Interviewer: What is the target?

Designer: A Kre9/Knh1-like N-terminal domain protein from a fungus of the order Agaricales. The binder is an antibody Fv, and all structures and binding effects here are computed, not measured.

Interviewer: The target sequence is MFNKIALVAAVLSPLVHALTLNTPASAVATEPLLVTWSTTPGDQPFSLELANSGSGEQIALANNVNPADESITVTLPNVSGGGFTLEAVNFGDNADVFATSAPFSISAPPS

The starting heavy chain (HC) and light chain (LC) are VH: EVQLQQSGAELVKAGASVKLSCPASGLDITKKNMHWVKQRPEQGLEWIGRIYAKNGYTKFDPKFQGKATITADTSSNTAYLQLSSLTSEDTAVYYCARLRPISSQYWGQGTTLTVSS VL: DIQMTQSSSSFSVSLGDRVTITCKATEDIEGFLAWYQQKPGSAPRLLISGASNLQTGVPSRFSGSGSGKDYTLSITSLQTEDVATYYCQQYKELPYTFGGGTKLEIK

The two are predicted to dock like this:
């Protein structure tokens, strides 16, 4: 898995500040999902999004996430299938997504 | 510099159709959704729908199903809104936008559509 | 669909006033609420997202708060450039929906 944070570390910066979103092992539509990450001092509050580059879905999951908490539980929307990612997005800047999970699948809800 | 340079004002007869354009520069319309928003002079803002130009997938507010068609031309980096069977209720300003409320937003300047009887 | 209601369509205000604009959703929108400023002849400008997160370049006299179904936009020490119409918008689910707007007018 490659992300912008891993690439910066390869450039041998003396300090690396990186938030890393963990990829969920199991996700079920409409059910709670525990999202976890690692962070460093100085990481800023962010919004957590669910994205799918194949379908164009982009759904806000949580606002004002404190990176020091290193976890949050969110309720997943009613979407299912493969190719979903979690994204951390900052507020108030023209900044891009600054952390992205690996792709994962969301199972359809139990009938 | 990002610009959504919408097409100019339109005057169209009731019953006809119109196609409004939103050429973009400084952003790639295939990367995130492009949205259309309607605003009547004394009304609020109404979200019409969006397109994911990478695959042409659209979603609409049910109120605009059958009224609005949203398309995109990736070679010209342009989104389009087509309105059919025009009535006086379609007289409005129409905005195209990149509506990501948790990061940077970009709005066109709006296209005024006037529907005459 | 989630409907958004702004209870006042206009306020008469004076320079230096503290102004509070309210917005109510028909369902819990979990803080997925944006505030926009619009001046005549211009597109809306995003002021606040996530109910309380001030966008870059927006003066600190603007603030947002609220949770669940009830949200507020506050302007402390109103300036002449703040005379505009203000809209709330939910983005918890499609279709996105806006409040009817609140126009500030100098008295």
């Amino acid at each position: 898995m490659f992300n912008k944070i891993a690439l910066v570390a390869a450039v041998l910066s003396p300090l690396v500040h990186a938030l890393t979103l963990n990829t969920p092992a199991s996700a079920v539509a409409t059910e709670p999902l525990l999202v976890t990450w690692s962070t460093t001092p100085g990481d800023q509050p962010f919004s957590l999004e669910l994205a799918n580059s194949g379908s164009g879905e982009q759904i806000a999951l949580a606002n004002n996430v404190n990176p020091a908490d290193e976890s949050i539980t969110v309720t997943l929307p009613n979407v299912s299938g493969g190719g979903f990612t979690l994204e951390a997005v900052n507020f108030g800047d023209n900044a891009d997504v600054f952390a992205t999970s690996a792709p994962f699948s969301i199972s359809a809800p139990p009938s | 510099e990002v610009q959504l340079q919408q097409s100019g004002a339109e005057l169209v007869k009731a019953g006809a159709s119109v196609k409004l354009s939103c050429p973009a520069s400084g952003l790639d319309i295939t990367k995130k959704n492009m949205h259309w928003v309607k605003q009547r002079p004394e009304q609020g803002l109404e979200w019409i729908g969006r397109i994911y130009a990478k695959n042409g997938y659209t979603k609409f507010d049910p109120k605009f199903q059958g009224k609005a068609t949203i398309t995109a031309d990736t070679s010209s980096n342009t989104a389009y809104l087509q309105l059919s069977s025009l009535t006086s209720e379609d007289t409005a300003v129409y905005y195209c936008a990149r509506l990501r409320p948790i990061s940077s937003q970009y709005w066109g300047q709006g296209t005024t559509l006037t529907v005459s009887s | 669909d989630i409907q958004m209601t702004q209870s006042s369509s206009s306020f008469s205000v004076s320079l230096g006033d503290r102004v509070t604009i309210t917005c109510k959703a028909t369902e819990d929108i979990e803080g997925f609420l944006a505030w926009y400023q619009q001046k005549p002849g211009s597109a809306p400008r995003l002021l606040i997202s996530g109910a309380s997160n001030l966008q870059t370049g927006v003066p600190s006299r603007f603030s947002g708060s609220g949770s669940g179904k009830d949200y507020t936009l506050s302007i402390t020490s109103l300036q002449t450039e703040d005379v505009a119409t203000y809209y709330c918008q939910q983005y918890k689910e499609l279709p996105y929906t806006f409040g009817g707007g609140t126009k500030l007018e100098i008295k």

Where is the site?

Designer: On strands and loops spanning Ser47 to Glu49, Ser53 to Asn64 and Glu87 to Val97, mixing acidic side chains, exposed backbone and nonpolar patches. Binder residues carry HC or LC, numbered sequentially along each chain; the rest are the target's.

Interviewer: How does LC glutamate 93 to serine, in CDR-L3, affect binding?

Designer: Negligibly, the prediction says. Neither side chain keeps steady contact with the target, which probably explains it. The start remains the working design.

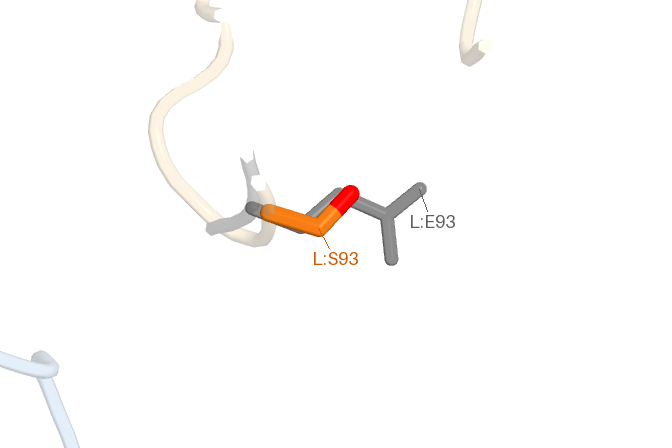
LC glutamate 93 to serine, with old side chains gray, new ones orange and target residues blue, though none is close enough to draw here. Throughout, dashed lines are the polar contacts of just the one model drawn; a bond that most other predictions lack is treated as absent in the text.

Interviewer: Does LC phenylalanine 32 to glycine, in CDR-L1, make the binder less effective?

Designer: Yes, it is predicted to. The ring lies against Ala60, Leu61, Ala62 and Asn63, a surface glycine has no side chain to cover. The mutant cannot be placed reliably.

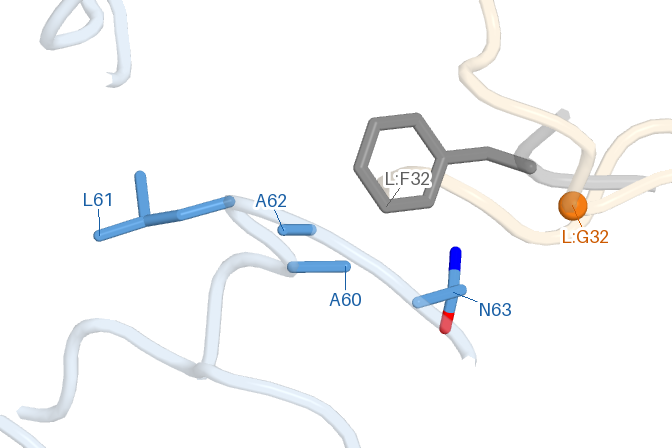
LC phenylalanine 32 to glycine, beside target Ala60 to Asn63.

Interviewer: Does HC tyrosine 52 to arginine, in CDR-H2, impair binding?

Designer: Yes, predicted binding is impaired. Tyrosine rests along Ser53 to Gly56 and hydrogen-bonds to the Ser53 backbone. Arginine's placement is uncertain; a flexible, charged chain may suit this small-residue loop less than a ring.

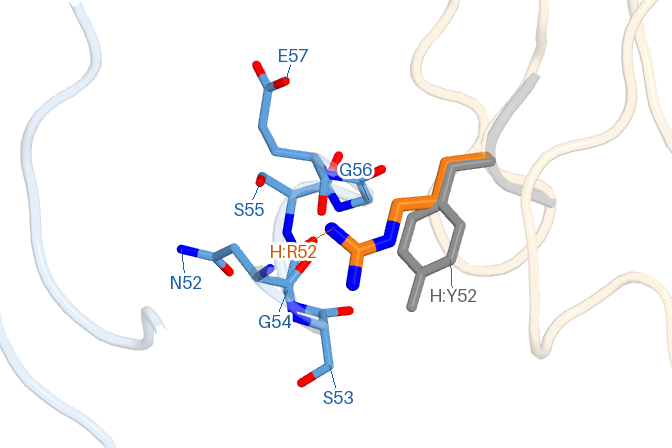
HC tyrosine 52 to arginine, overlaid on the earlier pose near target Asn52 to Glu57.

Interviewer: Will the HC serine 103 to asparagine mutant, in CDR-H3, bind worse?

Designer: Yes, worse in the model. Serine only grazes Val89, Asn90, Asp93 and Ala95. With no dependable pose for the mutant, those light contacts don't explain the loss.

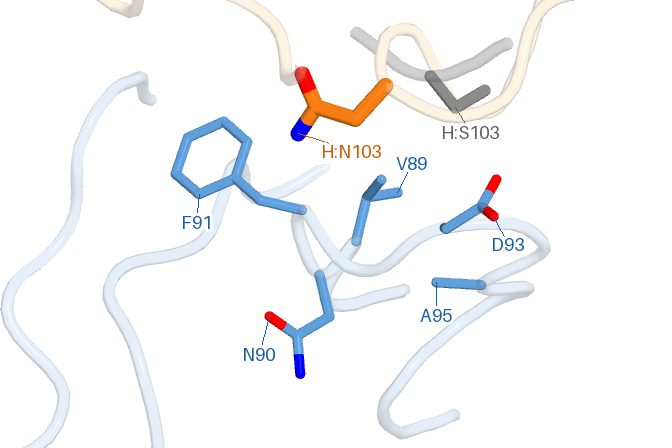
HC serine 103 to asparagine, near target Val89, Asn90, Asp93 and Ala95.

Interviewer: Is HC lysine 54 to glycine, in CDR-H2, with HC isoleucine 102 to proline, in CDR-H3, a downgrade?

Designer: Yes, a predicted downgrade. The lysine merely brushes Ser53, while the isoleucine sits against Ser47, Glu49 and Val89. Lost packing or altered loop shape could be responsible, but the pose is unresolved and neither substitution is isolated.

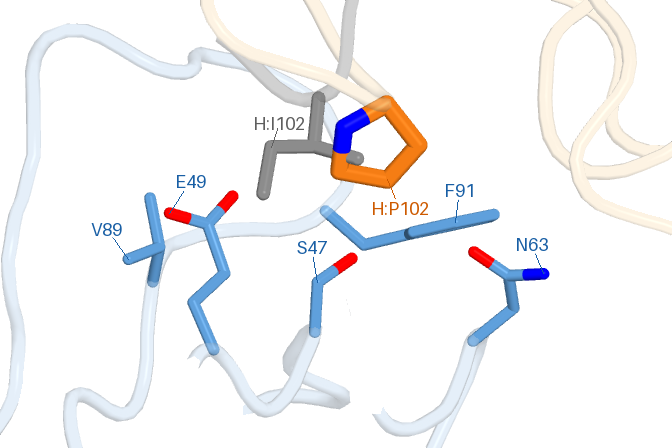
HC isoleucine 102 to proline, near target Ser47, Glu49 and Val89.

Interviewer: What is the impact of LC phenylalanine 32 to tyrosine?

Designer: Negative, by prediction, and no clear pose emerges. The ring survives, so perhaps its snug place against Ala60 to Asn63 cannot accommodate a hydroxyl.

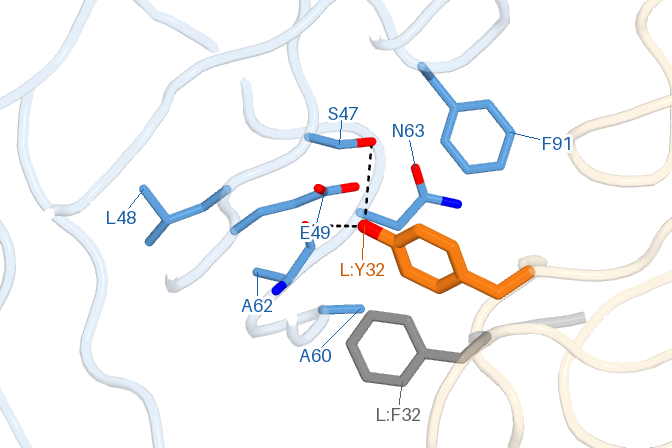
LC phenylalanine 32 to tyrosine, near target Glu49, Ala60, Ala62 and Asn63.

Interviewer: Does HC asparagine 33 to arginine, in CDR-H1, with LC phenylalanine 32 to lysine make it less effective?

Designer: Yes, computed binding falls. Long, charged chains replace both an asparagine that hydrogen-bonds to the Gly56 backbone and the packing ring. Their positions are uncertain, and either could be at fault.

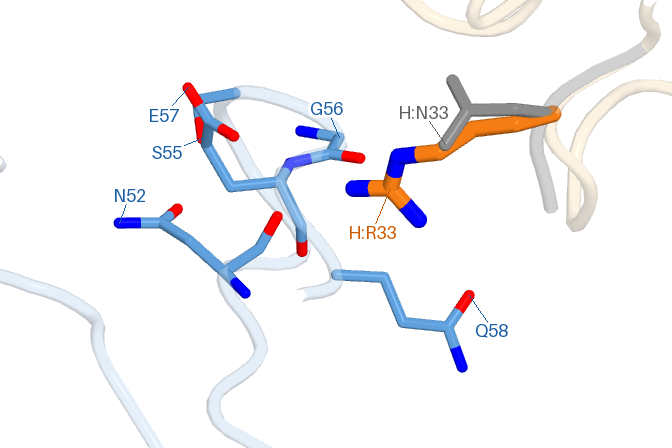
HC asparagine 33 to arginine, overlaid on the earlier pose near target Ser55 to Gln58.

Interviewer: Does HC isoleucine 102 to valine impair binding?

Designer: No, it improves predicted binding. Valine keeps the contacts with Ser47, Glu49 and Val89 and adds Phe91, although LC Thr56 loses a hydrogen bond to Asp93. The smaller branched side chain may let the loop settle closer. This becomes the working design.

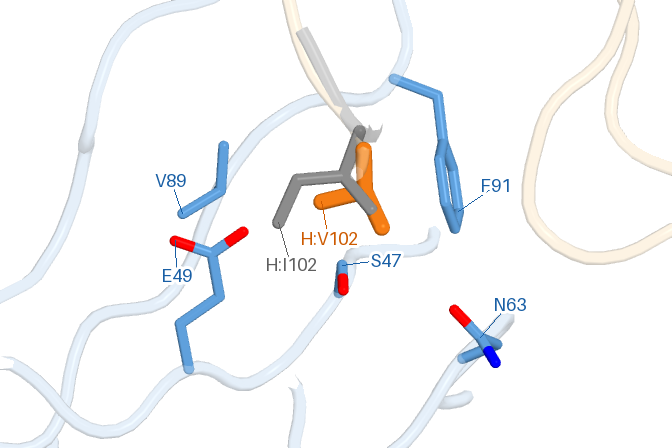
HC isoleucine 102 to valine, near target Ser47, Glu49, Val89 and Phe91.

Interviewer: Will the HC tyrosine 52 to glutamine mutant bind worse?

Designer: Yes, far worse in the model, with no trustworthy pose. Glutamine can hydrogen-bond but lacks the broad face tyrosine lays on Ser53, Ser55 and Gly56, suggesting the ring matters.

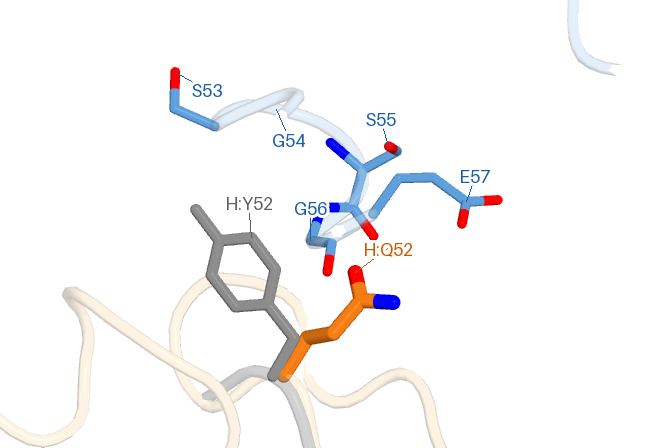
HC tyrosine 52 to glutamine, overlaid on the earlier pose near target Ser53 to Glu57.

Interviewer: Is HC arginine 100 to lysine, in CDR-H3, a downgrade?

Designer: Yes, an expected downgrade. In the working design, arginine forms salt bridges with both Glu49 and Glu87. Lysine's placement is unclear; it keeps the charge, but its single amine may not span both carboxylates.

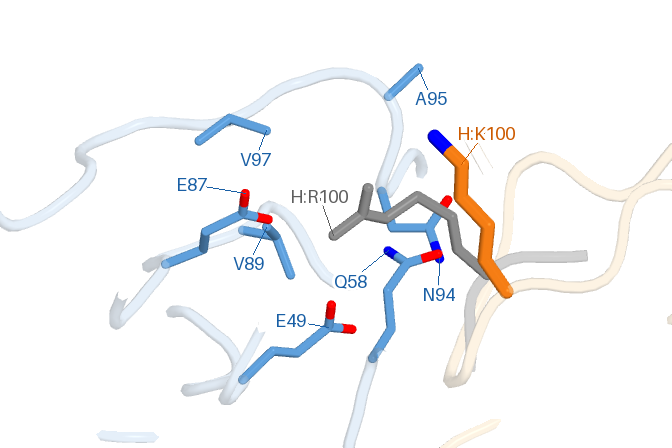
HC arginine 100 to lysine, near target Glu49, Gln58 and Glu87.

Interviewer: What about HC tyrosine 52 to threonine with HC serine 104 to proline, in CDR-H3?

Designer: Strongly negative, the prediction says. The pair removes the ring on the Ser53 loop and a serine that touches Asp93 and hydrogen-bonds to its backbone. Both losses could matter, and the resulting arrangement is uncertain.

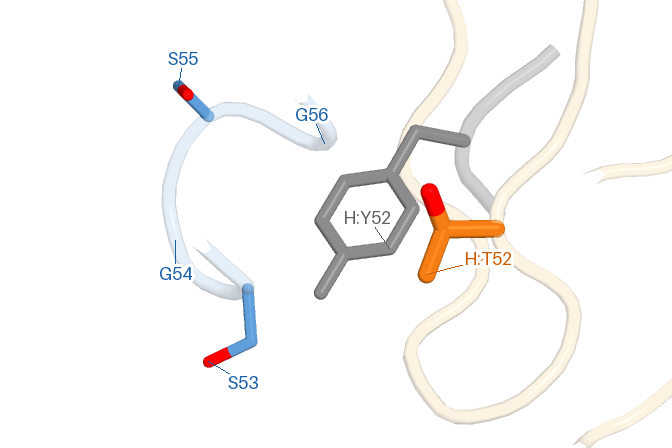
HC tyrosine 52 to threonine, beside target Ser53 to Gly56.

Interviewer: Does LC phenylalanine 32 to glutamine make the binder less effective?

Designer: Yes, much less effective in the model, which finds no convincing pose. A flexible amide is presumably a poor substitute for a nonpolar ring against Ala60 to Asn63.

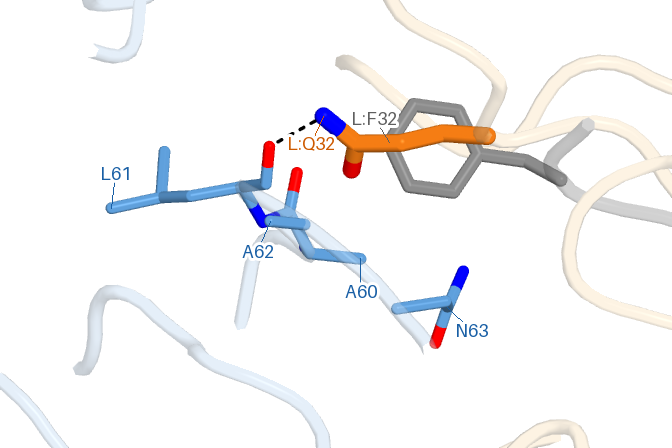
LC phenylalanine 32 to glutamine, beside target Ala60 to Asn63.

Interviewer: Does HC tyrosine 52 to tryptophan, with LC serine 49 to lysine in the framework, impair binding?

Designer: No, predicted binding improves. Tryptophan preserves the Ser53 backbone hydrogen bond and the packing on Ser53, Ser55 and Gly56. The longer lysine rests on Phe91, which serine only skims. Either may help, and both enter the working design.

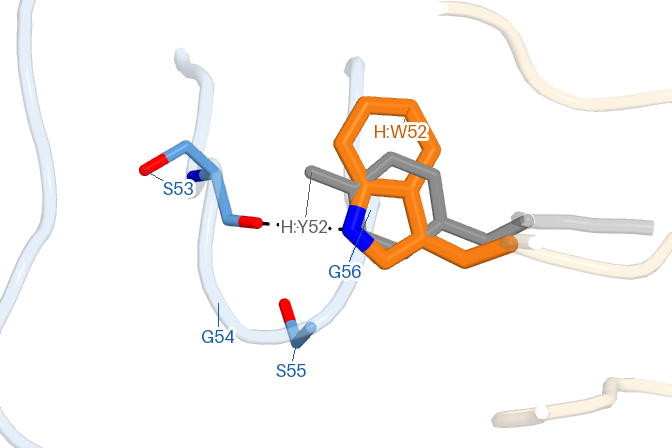
HC tyrosine 52 to tryptophan, beside target Ser53 to Gly56.

Interviewer: Will LC glutamine 55 to lysine, in CDR-L2, with LC tyrosine 91 to leucine, in CDR-L3, bind worse?

Designer: No, far better by prediction, so both are kept. Lysine just reaches Asp93, where glutamine has no steady contact, and leucine touches Ala60 more lightly than tyrosine. Meanwhile HC Pro101 gains packing on Glu49 and Ala60, and HC Val102 shifts from Val89 toward Phe91. Leucine may make room for CDR-H3, and lysine may complement the aspartate, but their contributions can't be separated.

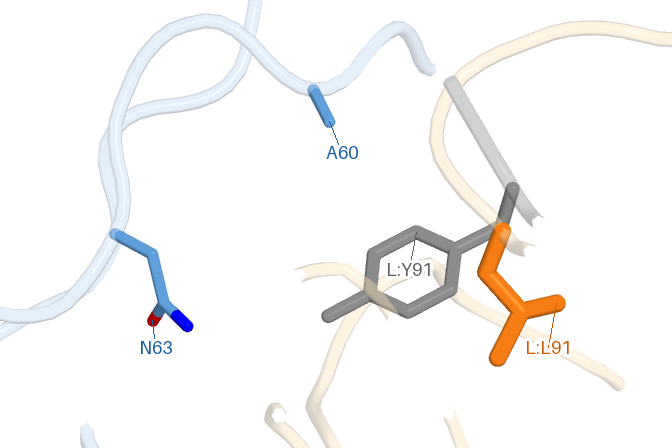
LC tyrosine 91 to leucine, near target Ala60 and Asn63.

Interviewer: Is HC tyrosine 106 to isoleucine, in CDR-H3, a downgrade?

Designer: No, a lateral move in the model. A glancing contact with Asn94 disappears, while HC Ser103 and HC Ser104 settle against Ala95 and Asp93. The position seems peripheral, and tyrosine stays.

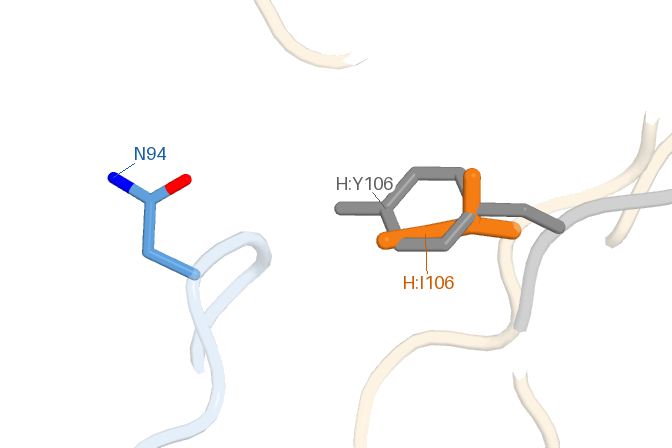
HC tyrosine 106 to isoleucine, near target Asn94.

Interviewer: What is the impact of HC arginine 50 to lysine, in CDR-H2, with LC leucine 91 to histidine?

Designer: Negative, as computed. Where arginine skims Ser55 to Glu57, lysine hydrogen-bonds to the Ser55 backbone; histidine, like leucine, grazes Ala60. HC Lys59 gains a salt bridge with Glu57, but HC Trp52 loses packing on Ser53, HC Val102 trades Phe91 for Glu49, and HC Asn33 loses a hydrogen bond to Gln58. Those losses apparently outweigh the new polar contacts.

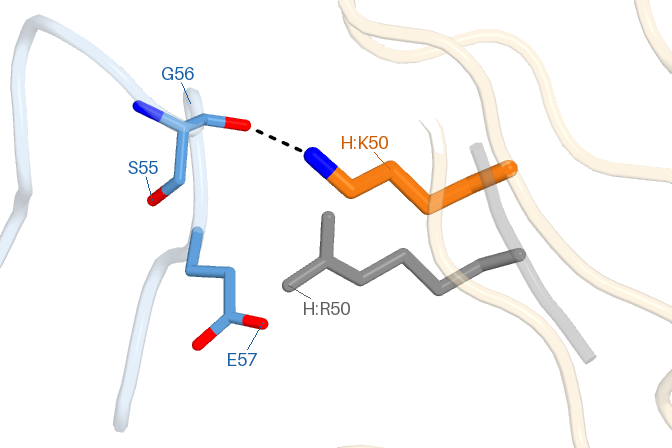
HC arginine 50 to lysine, beside target Ser55 to Glu57.

Interviewer: Does HC serine 103 to proline make the binder less effective?

Designer: No, it is predicted to be more effective, and joins the working design. Proline gives up serine's faint contacts, and LC Lys49 loses a salt bridge with Asp93, among other losses, but HC Arg100 gains packing on Gln58 and Val89. Proline may hold the loop in a useful shape, which asparagine would not.

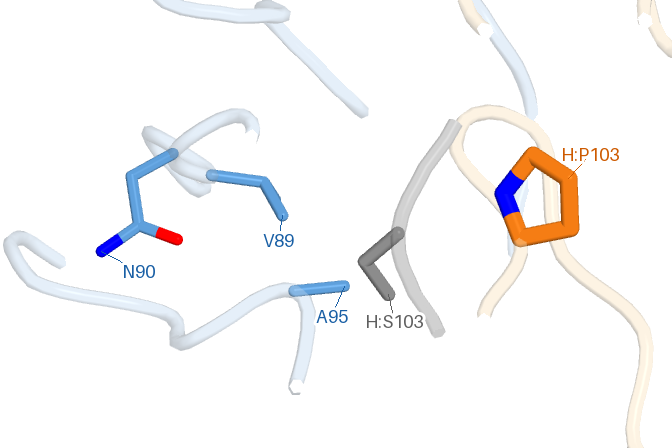
HC serine 103 to proline, near target Val89, Asn90 and Ala95.

Interviewer: Does HC asparagine 55 to threonine, in CDR-H2, with HC proline 101 to tyrosine, in CDR-H3, impair binding?

Designer: Yes, severely, in the prediction. Threonine keeps the Gly54 backbone hydrogen bond and adds packing there. Tyrosine lies against Ser47 instead of proline's partners Glu49, Gln58 and Ala60, while HC Arg100 loses Val89 and LC Phe32 loses Leu61. That points toward the bulky tyrosine, though it isn't tested alone.

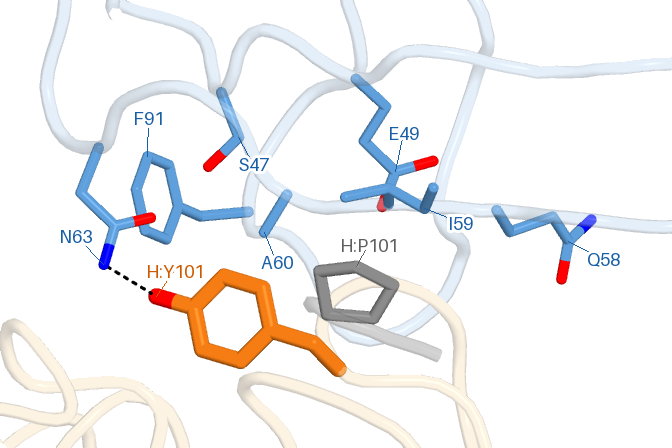
HC proline 101 to tyrosine, near target Ser47, Glu49, Gln58 and Ala60.

Interviewer: Which design is best overall?

Designer: The one with HC Trp52, Val102 and Pro103 and LC Lys49, Lys55 and Leu91. It has a confidently modelled interface and far better predicted binding than the start. Its sequences are VH: EVQLQQSGAELVKAGASVKLSCPASGLDITKKNMHWVKQRPEQGLEWIGRIWAKNGYTKFDPKFQGKATITADTSSNTAYLQLSSLTSEDTAVYYCARLRPVPSQYWGQGTTLTVSS VL: DIQMTQSSSSFSVSLGDRVTITCKATEDIEGFLAWYQQKPGSAPRLLIKGASNLKTGVPSRFSGSGSGKDYTLSITSLQTEDVATYYCQQLKELPYTFGGGTKLEIK

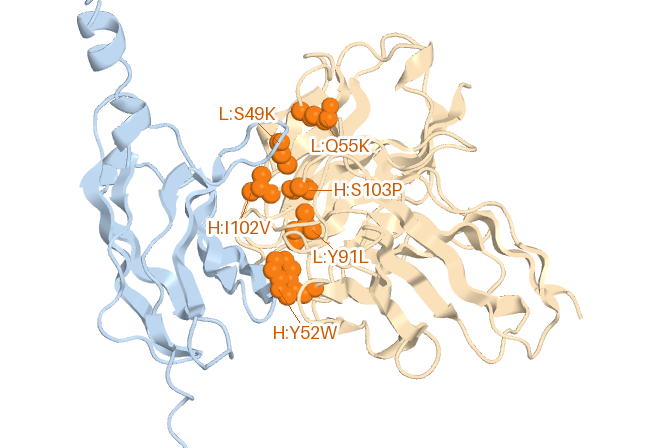
The final complex, target pale blue and binder pale orange, with side chains that differ from the start as orange spheres.

Interviewer: What does this target want from a binder?

Designer: The predictions favor an aromatic ring on either flank: tryptophan or tyrosine at HC 52 against the Ser53 loop, and specifically phenylalanine at LC 32 against Ala60 to Asn63. Between them, they favor arginine at HC 100 bridging Glu49 and Glu87, followed by a compact proline, valine, proline run that packs on Glu49, Gln58, Ala60 and Phe91. HC Asn33 and HC Asn55 bond to exposed backbone. Lysines at LC 49 and LC 55, near Phe91 and Asp93, and leucine at LC 91 look favorable, though each arrives with another substitution.

They disfavor nonaromatic replacements for either ring, tyrosine at LC 32, lysine at HC 100, asparagine at HC 103 and probably bulk at HC 101. Extra polar contacts seem a poor trade when they cost packing.